Tuning a minibinder against a bacterial CENP-V/GFA domain-containing protein

The starting design is a 91-residue minibinder that lays two helices against a bacterial CENP-V/GFA domain-containing protein, on a surface made mostly of loops and strands.

Target sequence: MGNGNEKVTGGCMCGAVRYEAPAPHSVIYCHCRDCRRHSGAPVVSFVGYLKNDVKWSGTERDIYNSSPNIERGFCSKCGTPLTWEGNVEELGGDLIEIFIGTTDTPDAYVPQFHIWHDERIKWLETVDELPRYHGWAHDGSEPYSHGPVAPGSSD

Starting binder sequence: SDEDDDDPTEEGRKRRKKKRLLREIRKLRKQIVRKLKEKAGTATEAEKEQHHDIRRSLYRLLMRVPELGNPPLDVLDEVVEELKVLLAMLN

Structure prediction before any mutation:
């Protein structure tokens, strides 16, 4: 759901890689180790889409295959991490998650739940009442918490 | 396993209905995805466009559940009914 800024635009730090997409189909926090290593951030947030709904312009994004069927996009000119991309059969095909920090209007996209929360950095406190999931939220699991989790309680 | 599925209280009945609806959602999702895969090899350009729209709708519907965390039963009922519509569009 969007407002007067339903279209998402953004790109890398140097401006070589740009994208345009519709209003996000999902907005999430991800705590997984690989997303943290790719971005260098203690937690990341994504706007999510079917891969083919995102339109790219400028220089092509480069791709690192981090595991079977998972690609991670970045700008080869400036190094900006841009995407997680993968085939997710439970959601009907190829998905793309774009780091909210690379969007032109990051305040517009408020995360709605946390995934891979067990992999979080324990000293980082997230003060919200959003659902927290051990893994992918769309795997049929229920959230294990609706708020902050004390260090060690979810280990 | 669904421990204490025999709880006769209203809370037990609501819990059982929720589990039943979540199972139905998973079943409908699998059916929709299977149909999309089966039709992909012979789809016309118009059908490819329709299939993409169905996939987008499927994605948005499935995300309503985790966005709420503990969705009300009427939302789960609505998701089930909308998924049935998507499946019917593929028959």
């Amino acid at each position: 759901m969007g407002n007067g800024n339903e279209k998402v635009t953004g790109g890398c730090m140097c401006g070589a890689v740009r994208y345009e997409a519709p209003a996000p189909h999902s907005v999430i926090y991800c705590h997984c180790r690989d997303c943290r290593r790719h971005s260098g951030a203690p937690v990341v947030s994504f706007v999510g889409y079917l891969k083919n709904d995102v339109k790219w312009s400028g220089t092509e994004r480069d791709i690192y295959n981090s595991s079977p069927n998972i690609e991670r996009g970045f700008c080869s000119k400036c190094g900006t991490p841009l995407t997680w991309e993968g085939n997710v059969e439970e959601l009907g095909g190829d998905l793309i998650e774009i780091f909210i920090g690379t969007t032109d209007t990051p305040d517009a996209y408020v995360p709605q739940f946390h995934i891979w929360h067990d992999e979080r950095i324990k000293w980082l406190e997230t003060v919200d009442e959003l659902p927290r999931y051990h893994g992918w939220a769309h795997d049929g699991s229920e959230p294990y918490s609706h708020g902050p989790v004390a260090p060690g309680s979810s280990d | 396993s669904d421990e204490d599925d025999d709880d006769p209280t209203e809370e037990g009945r609501k819990r059982r209905k929720k589990k039943r609806l979540l199972r139905e959602i998973r079943k409908l999702r699998k059916q929709i995805v299977r149909k999309l895969k089966e039709k992909a090899g012979t789809a016309t350009e118009a059908e490819k466009e329709q299939h993409h729209d169905i996939r987008r709708s499927l994605y948005r519907l499935l995300m309503r559940v985790p966005e709420l965390g503990n969705p009300p039963l009427d939302v789960l009922d609505e998701v089930v009914e909308e998924l049935k519509v998507l499946l019917a569009m593929l028959n």

Helix 2 supplies most of the interface. Its H52 and R56 meet target D53, its Y59 lies among target H25, L50 and L91, and its far end reaches target F113 and Y133. Helix 1 adds salt bridges from K18 to target E142 and from K37 to target E89.

All structures and effects on binding here are computed rather than measured, reflecting how a model judges the predicted interface. Each step mutates the running best, and only improvements are carried forward.

1. P66A replaces a helix 2 proline that rests against target F113, Y133 and A137. Predicted binding is much stronger, and this variant becomes the running best. Alanine keeps the contact with target F113 and the backbone hydrogen bond to Y133, while binder L22 and L58 gain contacts. Removing proline's backbone constraint probably lets the helix settle better.

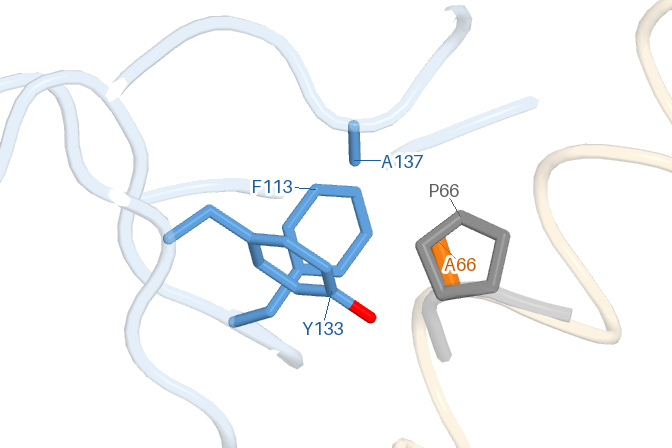
P66A beside target F113, Y133 and A137, with the old side chain gray, the new one orange and target residues blue. In every panel, a dashed line is a polar contact in that particular model; the description keeps to bonds found in a majority of the models.

2. Y59K changes the helix 2 tyrosine that touches target H25, G48, Y49, L50, L91 and L95 and hydrogen bonds to S26. The calculation strongly disfavors it. No reliable placement of the binder emerges, possibly because a charge is costly in this largely nonpolar site.

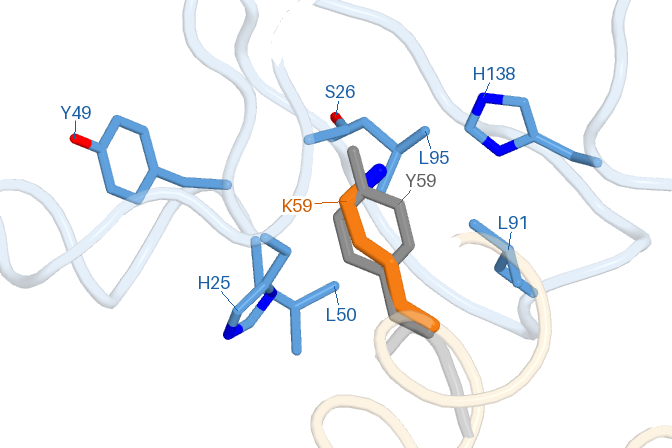
Y59K among target H25, S26, L50, L91 and L95.

3. Y59V alters the same tyrosine, and E67L replaces a glutamate lying against target Q112 and F113 at the end of helix 2. The pair scores far below the running best. The modelled complex is too uncertain for its contacts to explain the loss.

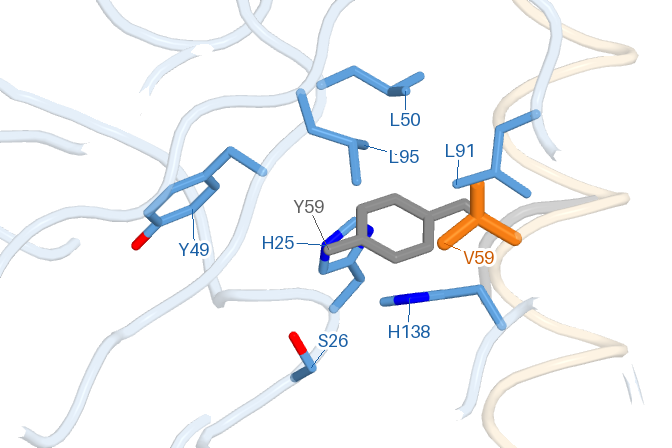
Y59V among target H25, S26, L50, L91 and L95.

4. M63V shortens a helix 2 methionine that contacts target S26, F113 and H138. The ranking is essentially unchanged, so methionine stays. Valine touches only target S26, but contacts gained elsewhere, including a hydrogen bond from binder R60 to target H25, may compensate.

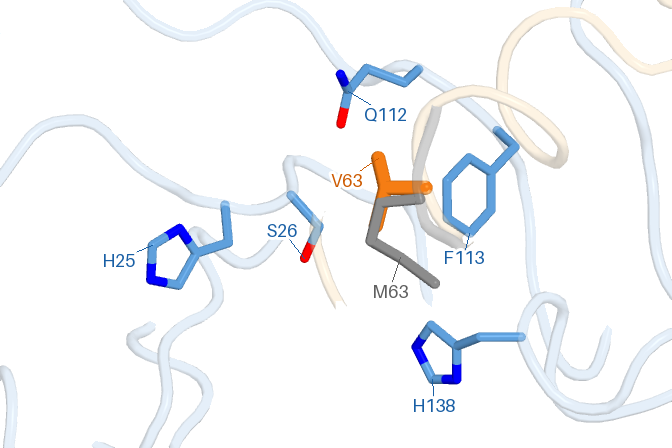
M63V near target S26, F113 and H138.

5. K19N and R26P both fall in helix 1, where K19 has no stable partner and R26 hydrogen bonds to the backbone of target G140. The variant scores about level with the running best and is not kept. Neither new residue engages the target, and binder K18 and L22 lose target E142, suggesting that this patch contributes little.

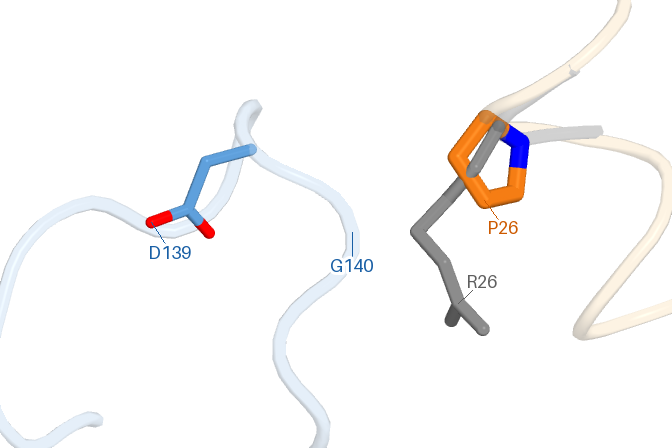
R26P beside target D139 and G140.

6. K37N changes a helix 1 lysine that grazes target G92, and H52Y changes the helix 2 histidine that touches target L50 and hydrogen bonds to D53. Predicted binding is much weaker. The binder sits differently, with N37 free and Y52 against target A23, H25 and the P24 backbone. The larger ring may not fit the histidine's site, though its effect is not isolated.

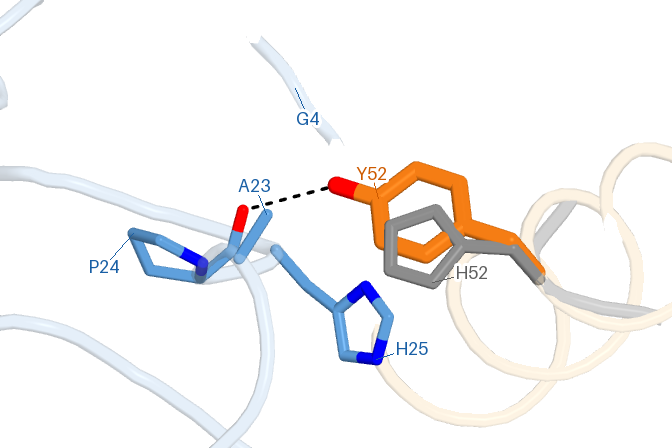
H52Y near target A23, P24 and H25, with the old binder overlaid on the new pose.

7. V33K replaces a helix 1 valine resting on target L91 and G92, while R55N replaces a helix 2 arginine that meets target L50 and the L91 backbone. Together they rank worse. In an altered pose, K33 forms a salt bridge with target D53 and N55 makes only glancing contacts. Both original residues probably help hold the binder against the segment around target L91.

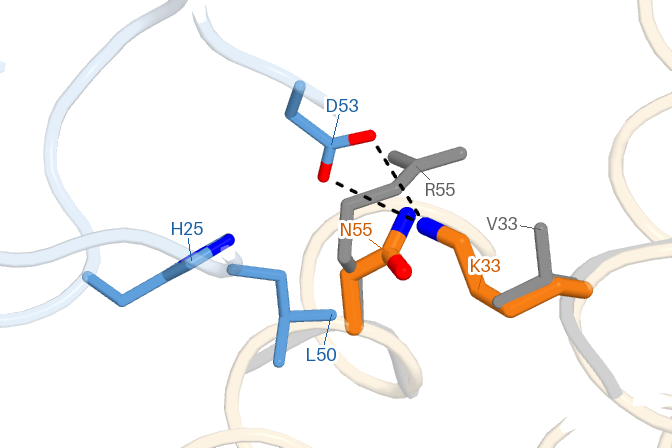
V33K and R55N near target H25, L50 and D53, with the old binder overlaid on the new pose.

8. Y59R exchanges the tyrosine lying among target H25, L50, L91 and L95 for arginine. The calculation disfavors it, though less than lysine. Arginine keeps the hydrogen bond to target S26 and pairs with E97, which may partly offset the lost packing against target L50 and L91.

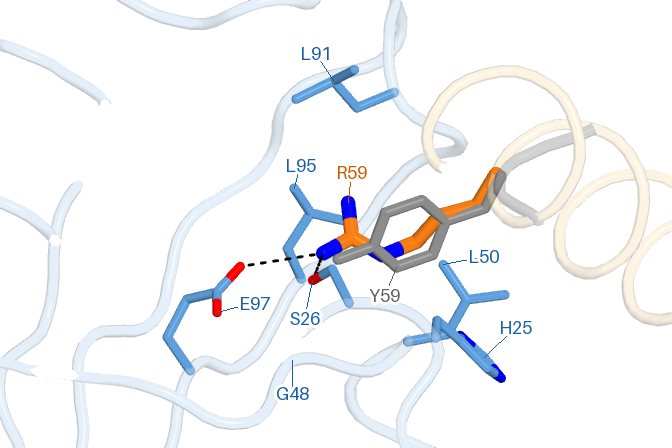
Y59R among target H25, S26, L95 and E97.

9. K18A removes the helix 1 lysine paired with target E142, and H52S shortens the histidine at target L50 and D53. The result scores far below the running best. A18 has no lasting contact, and S52 only brushes target L50. Since step 5 loses the same salt bridge without penalty, the histidine is the likelier cause.

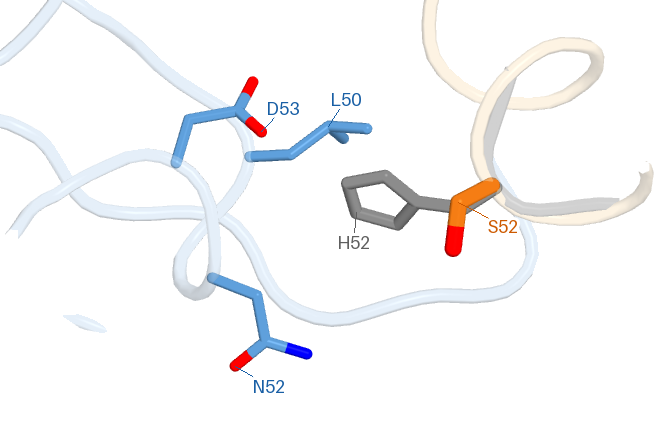
H52S beside target L50, N52 and D53.

10. V33W enlarges the valine on target L91 and G92, and V65L lengthens a helix 2 valine that just reaches target Y133. Predicted binding is weaker. W33 touches only target G92, L65 remains marginal, and binder L22, R29 and L58 lose contacts. The bulky indole may push helix 1 out of position.

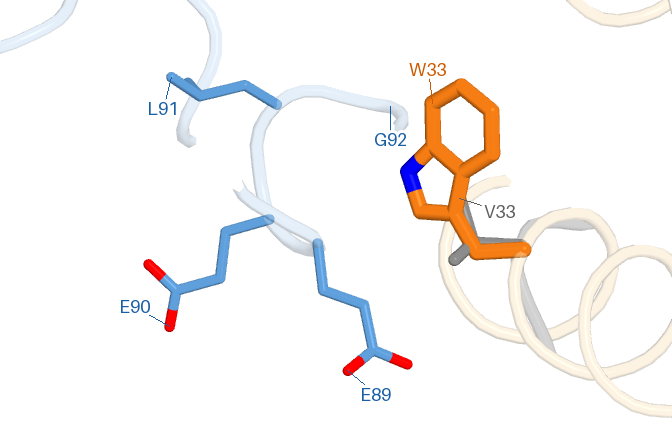
V33W beside target E89, E90, L91 and G92.

11. L22K changes a helix 1 leucine lying against target E142, and L62P changes a helix 2 leucine in light contact with target L91 and H138. This variant ranks far worse. K22 takes over the salt bridge to target E142 from K18, and P62 meets target F113 and H138. A proline within the main binding helix plausibly costs more than these contacts return.

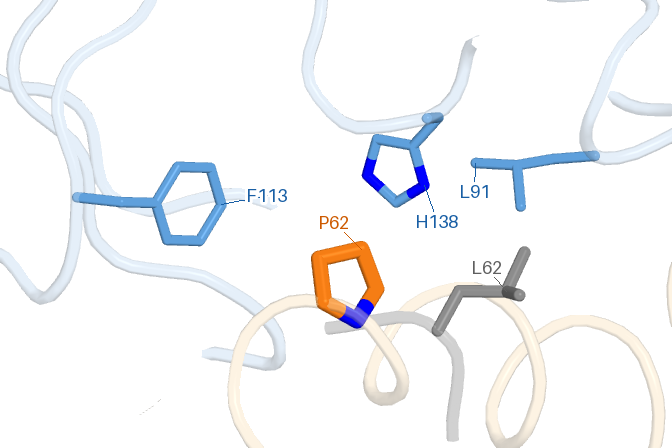
L62P near target L91, F113 and H138.

12. G69L adds a side chain in the loop after helix 2, where glycine skims target P131, Y133, P143 and H146. It is strongly disfavored by the calculation. Leucine gains packing and a backbone hydrogen bond with target H146, but binder H52 packs less against target D53. The loop may need glycine's flexibility to leave the helix well seated.

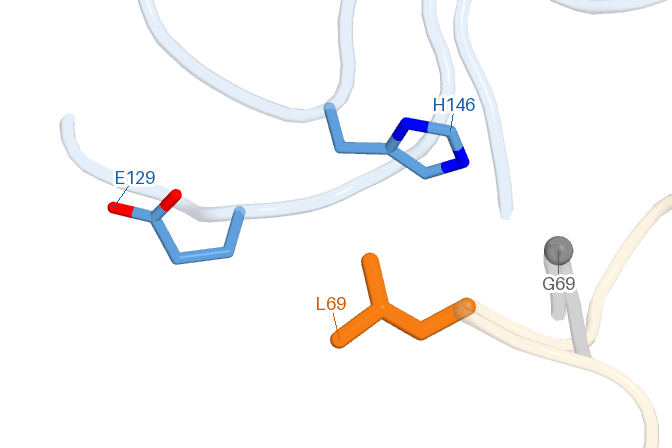
G69L near target E129 and H146, with the old binder overlaid on the new pose.

13. R56Y replaces the helix 2 arginine that lies against target H25 and forms a salt bridge with D53. Predicted binding weakens sharply. Tyrosine still touches target H25, but the salt bridge is gone and the binder shifts, suggesting that the charge pair helps set its position.

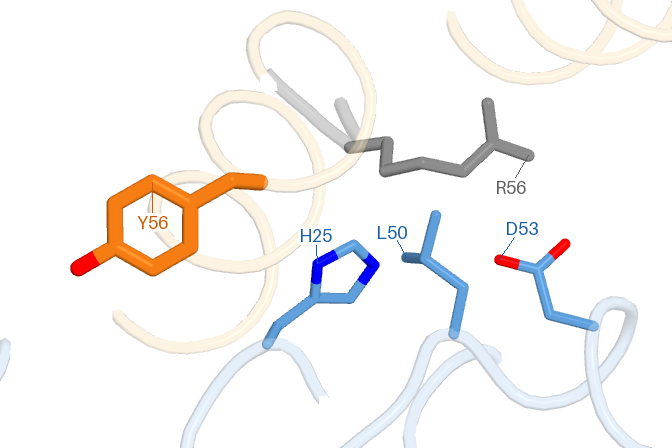
R56Y near target H25, L50 and D53.

14. A66L enlarges the alanine that touches target F113 and hydrogen bonds through its backbone to Y133. The calculation shows no clear preference, and alanine stays. Leucine adds packing against target Y133, A137 and H138 to no evident benefit, so the gain in step 1 probably reflects losing proline more than reducing size.

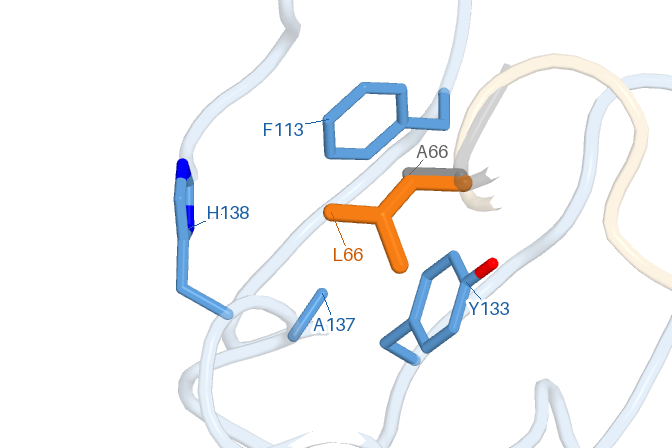
A66L beside target F113, Y133, A137 and H138.

15. Y59K and A66I change the tyrosine among the target's leucines and the alanine on target F113. The combination ranks far worse. The binder has no dependable modelled position, as in step 2, so lysine alone could account for the loss.

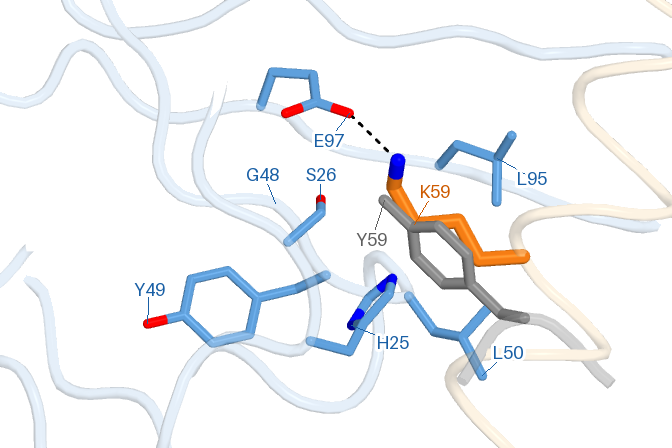
Y59K among target H25, S26, L50, L95 and E97.

16. R55T replaces the arginine that reaches target L50 and the L91 backbone, and A66Y replaces the alanine beside target F113. The pair scores well below the running best, a large loss. T55 keeps target L50 but loses the hydrogen bond, while Y66 gains one to target H138. Since position 66 tolerates leucine, losing the arginine's reach is a plausible cause, although tyrosine may also be too large.

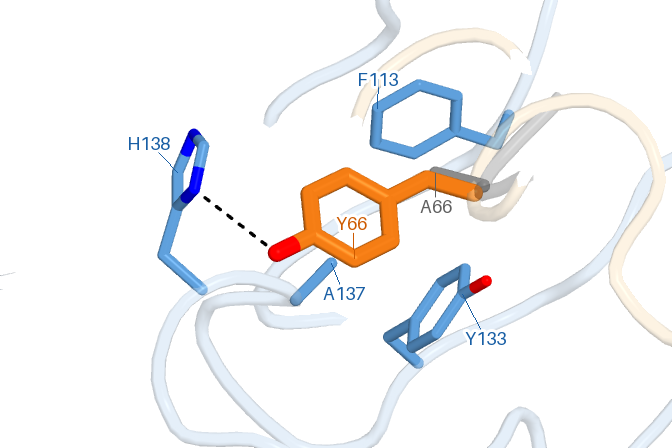
A66Y beside target F113, Y133, A137 and H138.

17. Y59V and E67A change the tyrosine at target H25, L50 and L91 and the glutamate on target Q112 and F113. Predicted binding is stronger, and both mutations join the running best. V59 touches only target H25 and L91, A67 keeps the glutamate's partners, and binder R60 gains a hydrogen bond to the backbone of target A23. These contacts do not readily explain the gain. This variant differs from that of step 3 only at position 67, so alanine is much preferred to leucine there when V59 is present, perhaps because space is tight.

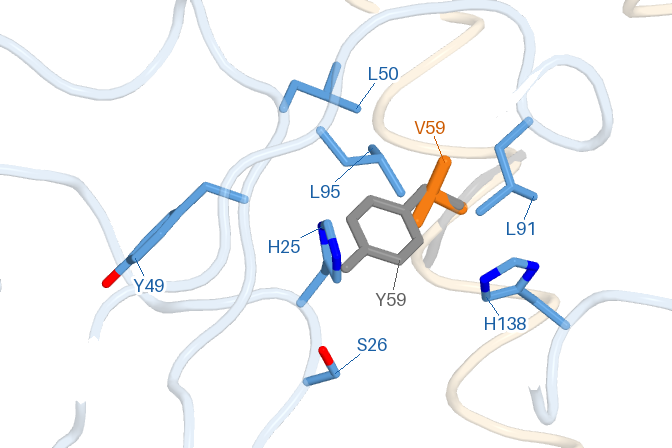
Y59V among target H25, S26, L50, L91 and L95.

18. V33L extends the valine on target L91 and G92, and H52R replaces the histidine at target L50 and D53. The calculation heavily disfavors the pair. L33 adds contact with target E90, whereas R52 loses target D53 and hardly reaches L50. As in steps 6 and 9, losing histidine is the likely but unproven cause.

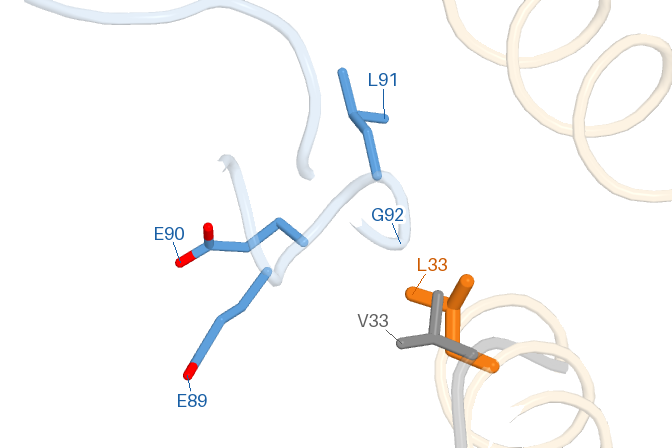
V33L beside target E89, E90, L91 and G92.

The best design overall comes from step 17 and carries Y59V, P66A and E67A. It ranks far better than the start, and its interface is predicted with confidence.

Final binder sequence: SDEDDDDPTEEGRKRRKKKRLLREIRKLRKQIVRKLKEKAGTATEAEKEQHHDIRRSLVRLLMRVAALGNPPLDVLDEVVEELKVLLAMLN

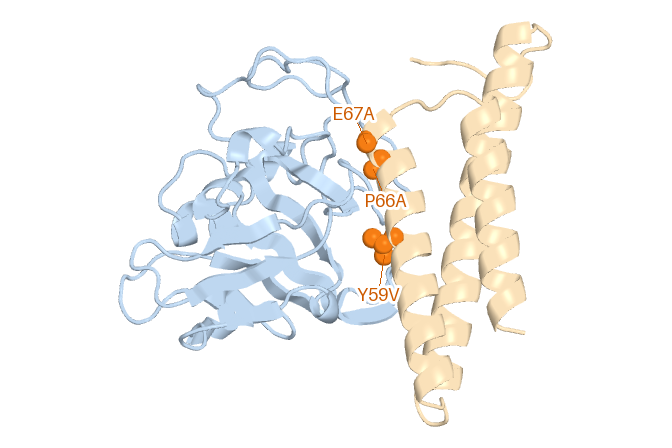
The final complex, with the target pale blue, the binder pale orange and side chains that differ from the start as orange spheres.

For this target, the predictions favor a helix running from target D53 to F113. At one end they favor arginine at binder position 56 to pair with target D53. They probably also favor histidine at 52 for the same aspartate and arginine at 55 to reach the backbone around target L91 and G92, though neither is changed alone. Binder position 59 suits an uncharged side chain that packs against target H25 and L91, either tyrosine or, with alanine at 67, valine. Near target F113, the preference is for alanine or leucine at binder position 66, alanine over leucine at 67, and glycine at 69.

On helix 1, a compact valine at 33 appears to suit target L91 and G92, while contacts with target G140 and E142 seem dispensable. The predictions argue against a positive charge at binder position 59, proline at 66 and probably at 62, and leucine in the loop at 69.